The target is a fimbrial protein from Gammaproteobacteria.

Target sequence: ALEGTEFARAQLSEAMTLASGLKTKVSDIFSQDGSCPANTAATAGIEKDTDINGKYVAKVTTGGTAAASGGCTIVATMKASDVATPLRGKTLTLTLGNADKGSYTWACTSNADNKYLPKTCQTATTTTP

Starting antibody Fv, numbered sequentially along each chain: VH: EVQLVESGGGLIQPGGSLRLSCAASGLTLSDYAMHWVRQAPGKGLEWVSVLGLKGKTNYADSVKGRFTISRNNSKNTLYLQMNSLRAEDTAIYYCARALEYGGFSWGQGTLVTVSS VL: DIQMTQSPSSVSASVGDRVTITCRASQGIGIALAWYQQKPGKAPQLLIYAADTLESGVPPRFSGSGSGTDFTLTITSLQPEDFASYYCQQQINDTTATFGGGTKVEIK

In silico complex, binder last:
Amino acid sequence: ALEGTEFARAQLSEAMTLASGLKTKVSDIFSQDGSCPANTAATAGIEKDTDINGKYVAKVTTGGTAAASGGCTIVATMKASDVATPLRGKTLTLTLGNADKGSYTWACTSNADNKYLPKTCQTATTTTP
Amino acid sequence: EVQLVESGGGLIQPGGSLRLSCAASGLTLSDYAMHWVRQAPGKGLEWVSVLGLKGKTNYADSVKGRFTISRNNSKNTLYLQMNSLRAEDTAIYYCARALEYGGFSWGQGTLVTVSS
Amino acid sequence: DIQMTQSPSSVSASVGDRVTITCRASQGIGIALAWYQQKPGKAPQLLIYAADTLESGVPPRFSGSGSGTDFTLTITSLQPEDFASYYCQQQINDTTATFGGGTKVEIK
């Protein structure tokens, strides 16, 4: 059987995939409107957050606070059950940045333990907000 | 270093008009969504209005049609034009900058009193 | 519109107590929740953003948690300077920014 860490990493990989699937739509809306779409109901070609789900992911919620530098978010929320215990209810967040410099970036953060996270989402040893 | 300073509050009779100003230093207002939030004496915080990056506006239902948010980029100043004032508009009015990582950064407020 | 229900409306506590304040959104807001502290006669000050991240300079006795609809602010060892009013705020997008009704933390 797979180790709990490898199983948890596979489950968070789904969260990254689902959240990443919304990057282009959110980027386009931000560039055109200067706003961050919120999909608490279906909006602007983005499904309602609870309709964007997977085997391990309960929902994917778009939102955030628009600034010239970005600020839009895409948050994948792990299910409360049927996922690895250390991931239950945890989130993976993509945040739009660098938008005022003409080269959009998406920074990944999470409240899950680093050992389960994709390397690009891991925090340094002494990170602060 | 970043400061938001509100001014233009005062005592006004019902039906009157006032224009509030929020002068910003240490930031460029047009880089942020800017808000007005008010607080009636002894009460909680009530959102009033937003001016977005590309000029889109929105208003609380209680002020829609009476209040207008705007800015002057060359003066780096946000405005709230308040018309047809009512007693329930009495409050401290705060200018707030929406931070891109979440939450607001606030000015010190300016008091508007609407009373006969 | 998204309504924010904050409880309790007030709490009477002693220095050193643990205080927990809750905030519920009428719809899911992800982690788009901020907490503010407001002392009498002063503007609100940001304590926590993105549900659980402390603003620079905020003491570690403050913590936030939650996602979706249910959120909590905890003060683990209340200090004299913590007697104030606390507000939650949702900011899922830039079209509205509604606040909870507030919680006054008073000396017992």
């Amino acid at each position: 059987a797979l180790e709990g860490t490898e199983f948890a990493r596979a489950q968070l990989s789904e969260a990254m995939t689902l959240a990443s699937g919304l990057k282009t739509k959110v980027s386009d809306i931000f560039s055109q409107d200067g706003s961050c779409p919120a999909n608490t109901a279906a909006t602007a070609g983005i499904e309602k957050d609870t309709d964007i789900n997977g085997k391990y992911v309960a929902k994917v919620t778009t939102g955030g606070t628009a600034a010239a530098s970005g600020g839009c978010t895409i948050v994948a929320t792990m299910k409360a059950s049927d996922v690895a215990t250390p991931l239950r209810g945890k989130t993976l967040t993509l945040t739009l940045g660098n938008a005022d410099k003409g080269s959009y970036t998406w920074a990944c953060t999470s409240n899950a333990d680093n050992k389960y996270l994709p390397k690009t989402c891991q925090t340094a040893t002494t990170t602060t907000p | 270093e970043v400061q938001l300073v509100e001014s233009g509050g005062g005592l006004i009779q019902p039906g009157g008009s006032l224009r509030l100003s929020c002068a910003a230093s240490g930031l460029t207002l047009s880089d942020y969504a800017m808000h007005w939030v008010r607080q009636a004496p002894g009460k909680g915080l009530e959102w009033v209005s937003v001016l977005g990056l590309k000029g889109k506006t929105n208003y609380a239902d209680s002020v829609k049609g009476r209040f207008t948010i705007s800015r002057n980029n060359s003066k780096n100043t946000l405005y709230l034009q308040m018309n047809s004032l009512r007693a329930e508009d009495t409050a401290i009015y705060y200018c707030a900058r929406a931070l891109e990582y979440g939450g607001f950064s606030w000015g010190q407020g300016t008091l508007v009193t609407v009373s006969s | 519109d998204i309504q924010m229900t904050q409880s309790p409306s007030s709490v009477s506590a002693s220095v050193g107590d643990r205080v927990t304040i809750t905030c519920r959104a009428s719809q899911g807001i992800g982690i788009a929740l901020a907490w503010y502290q407001q002392k009498p006669g002063k503007a609100p000050q940001l304590l926590i953003y993105a549900a659980d991240t402390l603003e620079s300079g905020v003491p570690p006795r403050f913590s936030g948690s939650g996602s979706g609809t249910d959120f909590t602010l905890t003060i683990t060892s209340l200090q004299p300077e913590d007697f104030a009013s606390y507000y939650c705020q949702q900011q899922i997008n830039d079209t509205t920014a509604t606040f909870g009704g507030g919680t006054k933390v008073e000396i017992k």

All structures and binding outcomes here were computed, not measured.

In the first trial, heavy-chain Asp31Ile in CDR-H1 was predicted to weaken binding relative to the starting design, the initial reference. Aspartate had rested against target Ala68, sharing a backbone-to-backbone hydrogen bond with it. Isoleucine has the same backbone groups, but its branched bulk may have suited this loop poorly. The variant had no reliable pose to confirm that, and it was dropped.

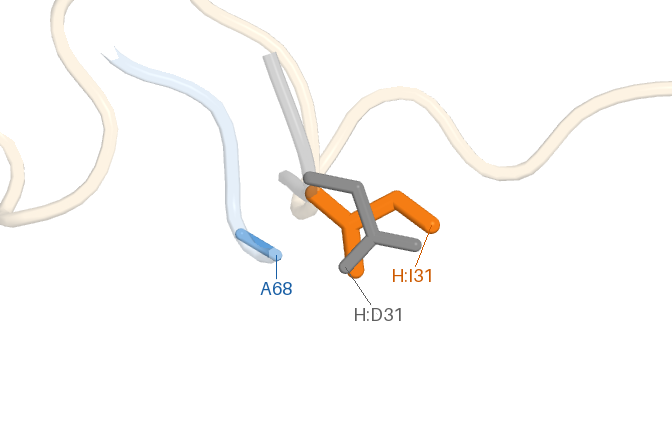
Heavy-chain Asp31Ile near target Ala68, overlaid on the earlier pose, with the old side chain gray, the new one orange and target residues blue. Here and below, any dashes link polar atoms that lie close in one sampled model; the description keeps to bonds found in a majority of the models.

Light-chain Gly30Asp + Asp94Gly disfavored predicted binding and was discarded. Gly30 in CDR-L1 had made no stable contact, while Asp94 in CDR-L3 had grazed target Gly34 to Cys36, Gly64 and Ala66. With no dependable pose, the added charge and the more flexible CDR-L3 both remained possible causes.

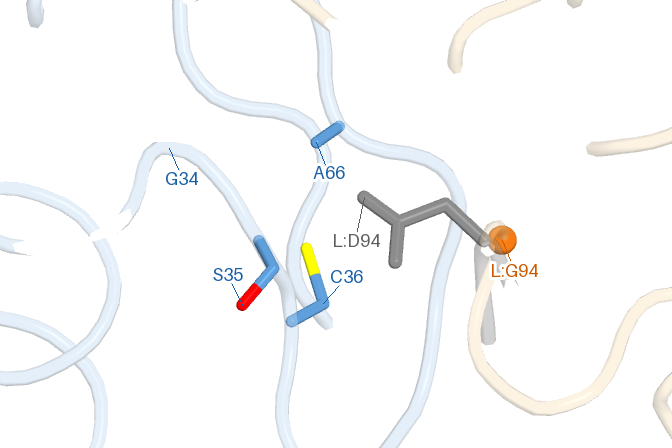
Light-chain Asp94Gly beside target Gly34, Ser35, Cys36 and Ala66.

Introducing heavy-chain Ala33Val raised predicted binding, giving a new reference. Alanine had only brushed target Ala66, whereas valine packed against it. The extra methyl groups probably filled a small nonpolar gap, outweighing the loss of light-chain Gln27's hydrogen bond to target Thr40 and light-chain Ile92's packing on Ala38.

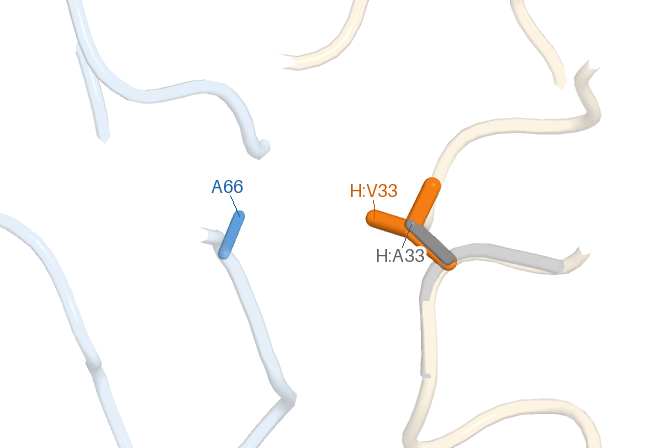
Heavy-chain Ala33Val beside target Ala66.

Heavy-chain Gly52Asn with light-chain Ile31Thr + Ile92Leu brought a predicted affinity gain, and all were kept. In CDR-H2, Asn52 hydrogen-bonded to the backbone of target Asp33, where glycine had offered no lasting contact. Leu92 settled against target Ala38 and Thr40, which isoleucine had only skimmed, while light-chain position 31 stayed uninvolved. Heavy-chain Leu53 and Lys54 lost some packing. The new contacts plausibly helped, but no replacement was tested alone.

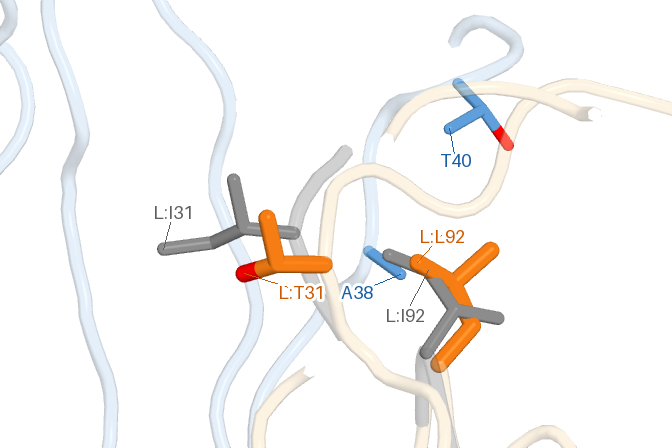
Light-chain Ile92Leu + Ile31Thr with target Ala38 and Thr40.

The binder with heavy-chain Asp31Glu + Val33Arg was predicted to fall far below the reference and was rejected. No reliable pose emerged in place of the contacts with target Ala68 and Ala66. A long, charged arginine may not have fitted where valine had, though the longer acid at position 31 could also have contributed.

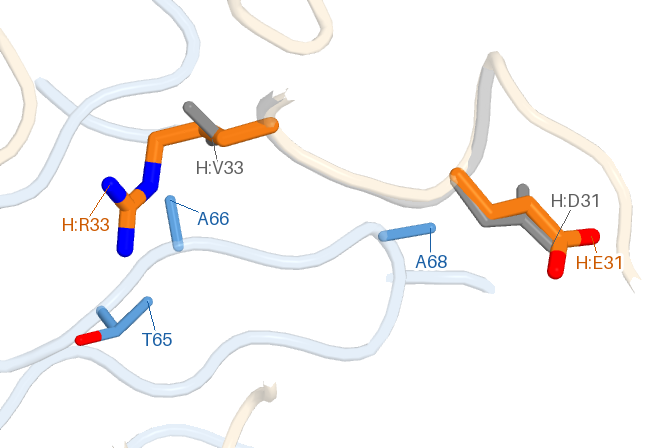
Heavy-chain Asp31Glu + Val33Arg overlaid on the earlier pose, with target Thr65, Ala66 and Ala68.

With light-chain Gly28Ser + Gly30Ile included, the binder was predicted to outbind the reference and replaced it. Ser28 packed against target Thr40, which glycine had hardly reached, and Ile30 made new contact with Thr40 and the strand residue Thr61. Threonine's methyl group offers a nonpolar surface, so covering it may have compensated for light-chain Asp94 losing a hydrogen bond to the target Ala66 backbone.

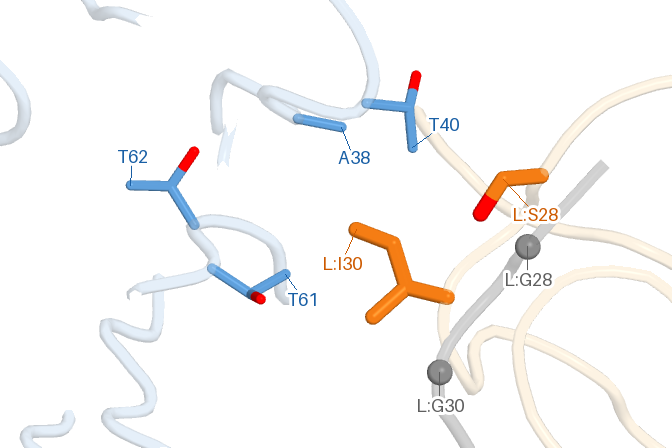
Light-chain Gly28Ser + Gly30Ile near target Ala38, Thr40, Thr61 and Thr62.

Heavy-chain Tyr32Val with light-chain Ser28Leu strongly disfavored predicted binding and was abandoned. Tyrosine had lain against target Ala67 and serine against Thr40. Removing the ring or crowding the serine's site could have been responsible, but the variant's pose was too uncertain to say.

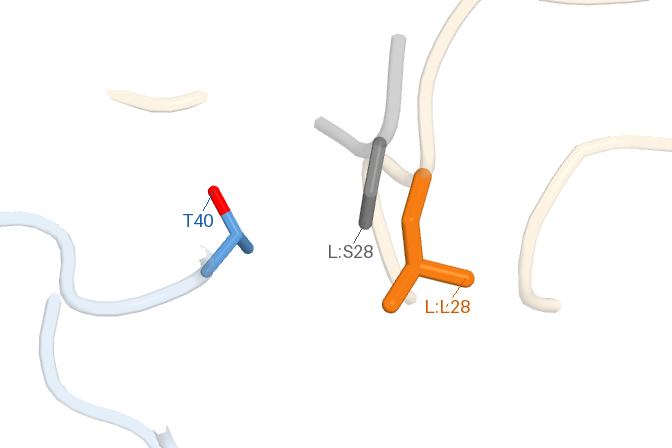
Light-chain Ser28Leu beside target Thr40.

Introducing light-chain Gln91Thr improved predicted binding and was carried forward. Glutamine had grazed target Thr65, and threonine only grazed Gly64 and Thr65, so the benefit was probably indirect. Heavy-chain Lys56 now met target Asp33, light-chain Gln27 packed against Thr40, and light-chain Ser28 hydrogen-bonded to Lys59. Light-chain Ile30 left Thr40 and Leu92 left Ala38, suggesting that the shorter side chain let the interface resettle.

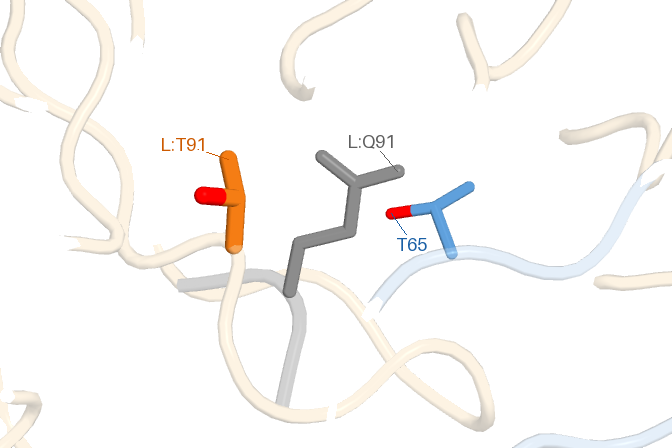
Light-chain Gln91Thr near target Thr65.

Light-chain Leu92Gln gave a predicted affinity loss, so leucine stayed. It had packed against target Thr61 and shared a backbone hydrogen bond with Gly64. Glutamine instead bonded to the Thr62 backbone, and light-chain Asp94 lost its packing on Thr65. The new polar contact apparently could not repay those losses.

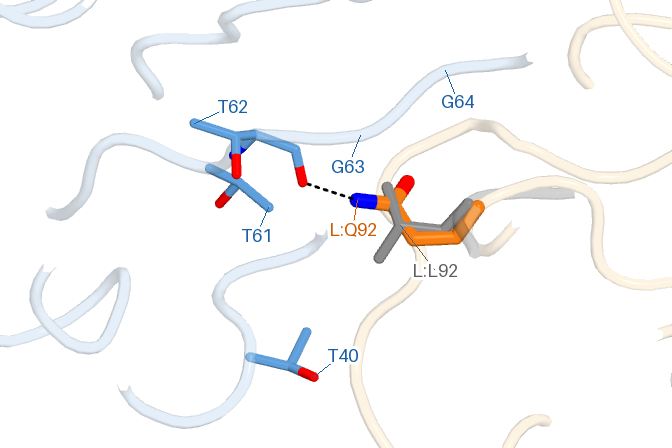
Light-chain Leu92Gln with target Thr40 and Thr61 to Gly64.

The binder with light-chain Asp94Ser outbound the reference in the predictions and took its place. Both side chains lay against target Thr65, but the hydrogen bond moved from the Ala66 backbone to that of Gly64. A small, neutral hydroxyl probably cost less to bury against this uncharged loop than a carboxylate.

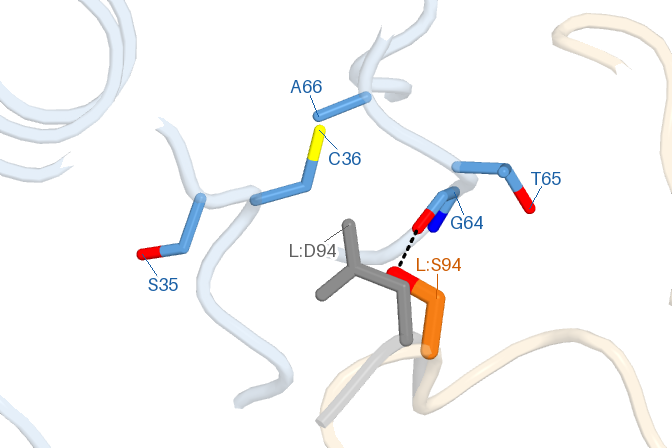
Light-chain Asp94Ser among target Ser35, Cys36, Gly64, Thr65 and Ala66.

With heavy-chain Asn52His + Lys54Asn included, the binder was predicted to underperform the reference badly, and the pair was dropped. His52 touched target Ser35 but gave up the bond to the Asp33 backbone. Asn54 kept lysine's bond to the Ser31 backbone and added one to the Gln32 backbone, while losing packing against Gln32 and Gly34. Removing a positive charge near acidic Asp33 may also have hurt. New contacts from heavy-chain Leu53 and Glu100 did not rescue the variant.

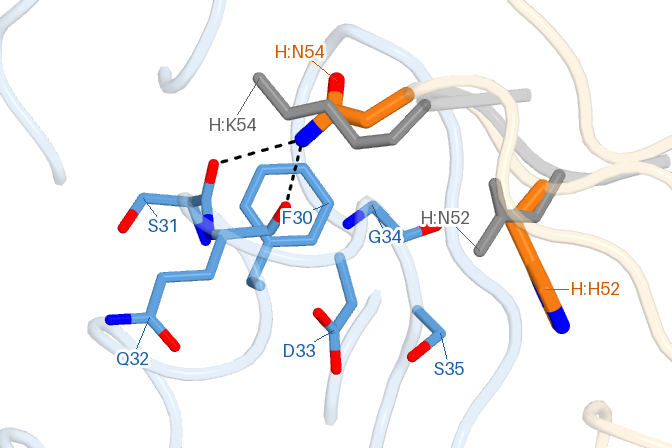
Heavy-chain Asn52His + Lys54Asn beside target Phe30 to Ser35.

Heavy-chain Val33Thr + Ala98Val sharply disfavored predicted binding and was not kept. Thr33 traded nonpolar packing on target Ala66 for a bond to its backbone, and Val98 in CDR-H3 pressed against Thr65, which alanine had only brushed. Heavy-chain Tyr32 and Lys54 and light-chain Ser94 all lost packing, suggesting that the added polarity or bulk disturbed the surrounding fit.

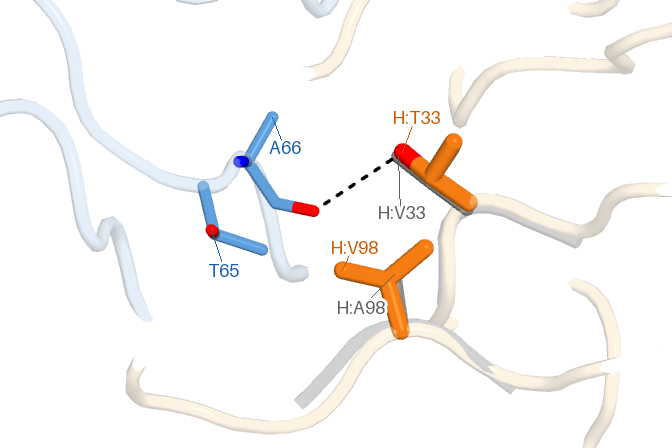
Heavy-chain Val33Thr + Ala98Val with target Thr65 and Ala66.

Introducing light-chain Thr95Asn left predicted binding about the same, so the reference stood. Asparagine hydrogen-bonded to the target Cys36 backbone, where threonine had made no stable contact. Heavy-chain Leu53 gained packing on Gly34, while Lys54 lost it on Gln32. The new bond may simply have replaced one to water.

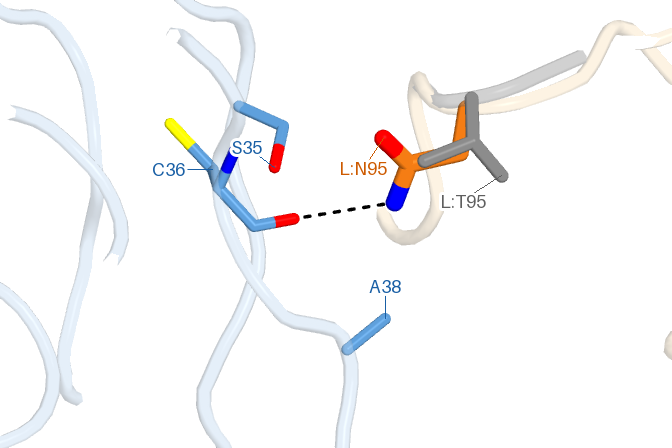
Light-chain Thr95Asn near target Ser35, Cys36 and Ala38.

Heavy-chain Gly102Ser produced a large predicted affinity loss and was rejected. Glycine had grazed target Thr65, and serine made no lasting contact. So small a contact change did not explain the result, although CDR-H3 may have needed a backbone shape that glycine adopts more easily.

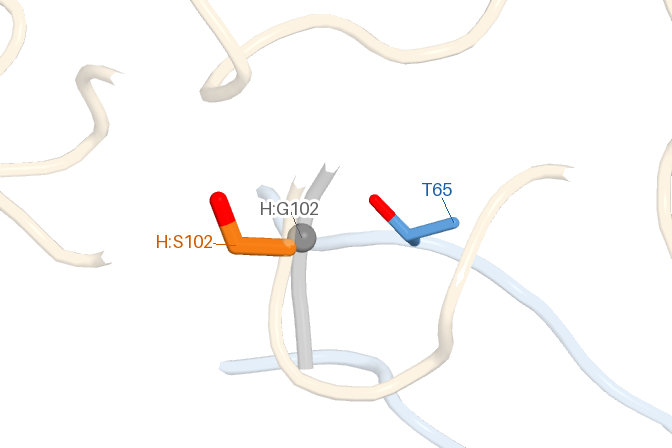
Heavy-chain Gly102Ser near target Thr65.

The binder with heavy-chain Tyr101Arg and light-chain Gln27Tyr was predicted to outbind the reference and succeeded it. Tyr27 kept glutamine's contact with target Thr40, extended across Lys48 and Asp49, and hydrogen-bonded to Asp49, using both its ring and its hydroxyl. Neither residue at heavy-chain position 101 held a contact, but neighboring Glu100 gained bonds to target Ser69 and the Gly71 backbone, while heavy-chain Tyr32 loosened from Ala67. Either replacement could therefore have helped.

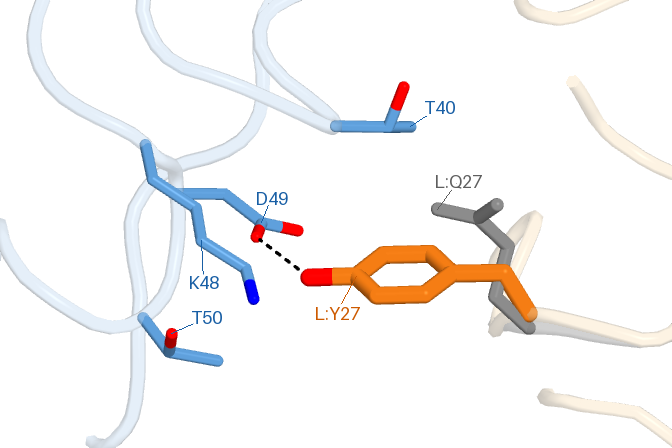
Light-chain Gln27Tyr with target Thr40, Lys48, Asp49 and Thr50.

With light-chain Asn93Ser included, the binder was predicted to track the reference closely, and asparagine was retained. The shorter serine only skimmed target Ala38, where asparagine had packed. Light-chain Ser94 lost packing on Thr65 while heavy-chain Tyr32 regained it on Ala67, perhaps balancing out.

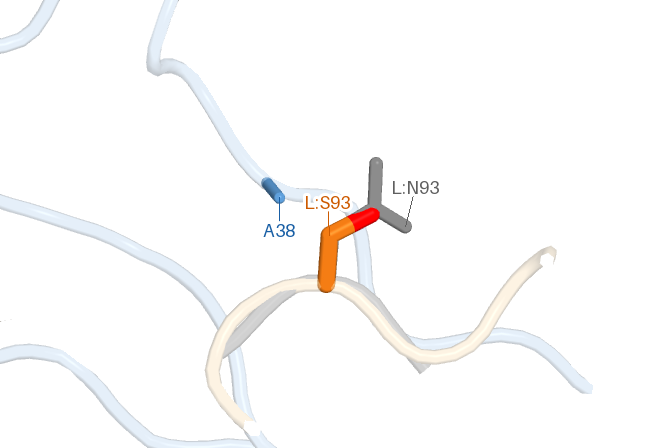
Light-chain Asn93Ser beside target Ala38.

Heavy-chain Tyr32Phe + Leu99Ile had a neutral influence on predicted binding and was not adopted. Phenylalanine packed against target Ala67 more closely than tyrosine, while both residues at position 99 only grazed Thr65. The tyrosine hydroxyl thus appeared dispensable.

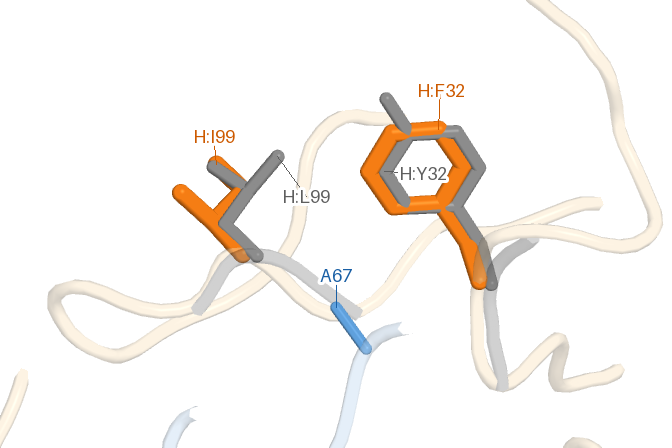
Heavy-chain Tyr32Phe + Leu99Ile with target Ala67.

The best design had a confidently modelled interface and far better predicted binding than the start. It carried heavy-chain Ala33Val + Gly52Asn + Tyr101Arg and light-chain Gln27Tyr + Gly28Ser + Gly30Ile + Ile31Thr + Gln91Thr + Ile92Leu + Asp94Ser.

Final sequence: VH: EVQLVESGGGLIQPGGSLRLSCAASGLTLSDYVMHWVRQAPGKGLEWVSVLNLKGKTNYADSVKGRFTISRNNSKNTLYLQMNSLRAEDTAIYYCARALERGGFSWGQGTLVTVSS VL: DIQMTQSPSSVSASVGDRVTITCRASYSIITALAWYQQKPGKAPQLLIYAADTLESGVPPRFSGSGSGTDFTLTITSLQPEDFASYYCQQTLNSTTATFGGGTKVEIK

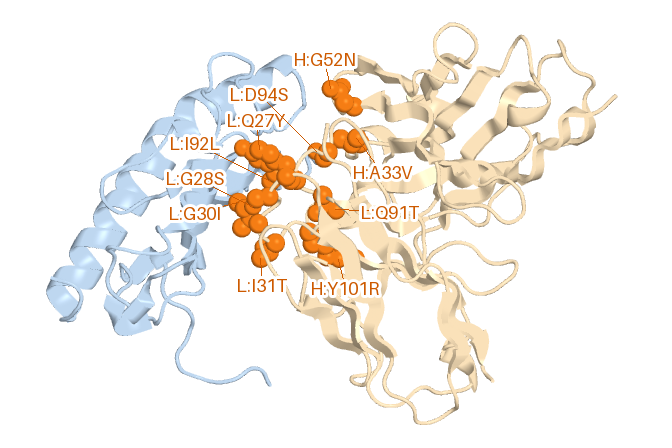
The final complex, with the target pale blue, the binder pale orange and side chains differing from the start as orange spheres.

Overall, the predictions favored a close fit around the target loop from Gly64 to Ser69. Heavy-chain Val33 and Leu53 supplied nonpolar packing, while heavy-chain Asp31 and Glu100 and light-chain Ser94 supplied hydrogen bonds. Around target Ser31 to Asp33, they favored polar and basic heavy-chain residues, with Asn52 and Lys54 bonding to the backbone and Lys56 forming a salt bridge with Asp33. On the light chain, they favored nonpolar Ile30 and Leu92 against target Thr61, small Ser28 toward Lys59, aromatic Tyr27 beside Lys48 and Asp49, and compact Thr91.

The predictions argued against heavy-chain Asp31Ile and Gly102Ser and light-chain Leu92Gln. Evidence from paired replacements also cautioned against polar or long residues at heavy-chain position 33, losing the ring at heavy-chain position 32, and bulk at light-chain position 28. A new hydrogen bond was not in itself enough to raise predicted affinity, particularly when it displaced nonpolar packing.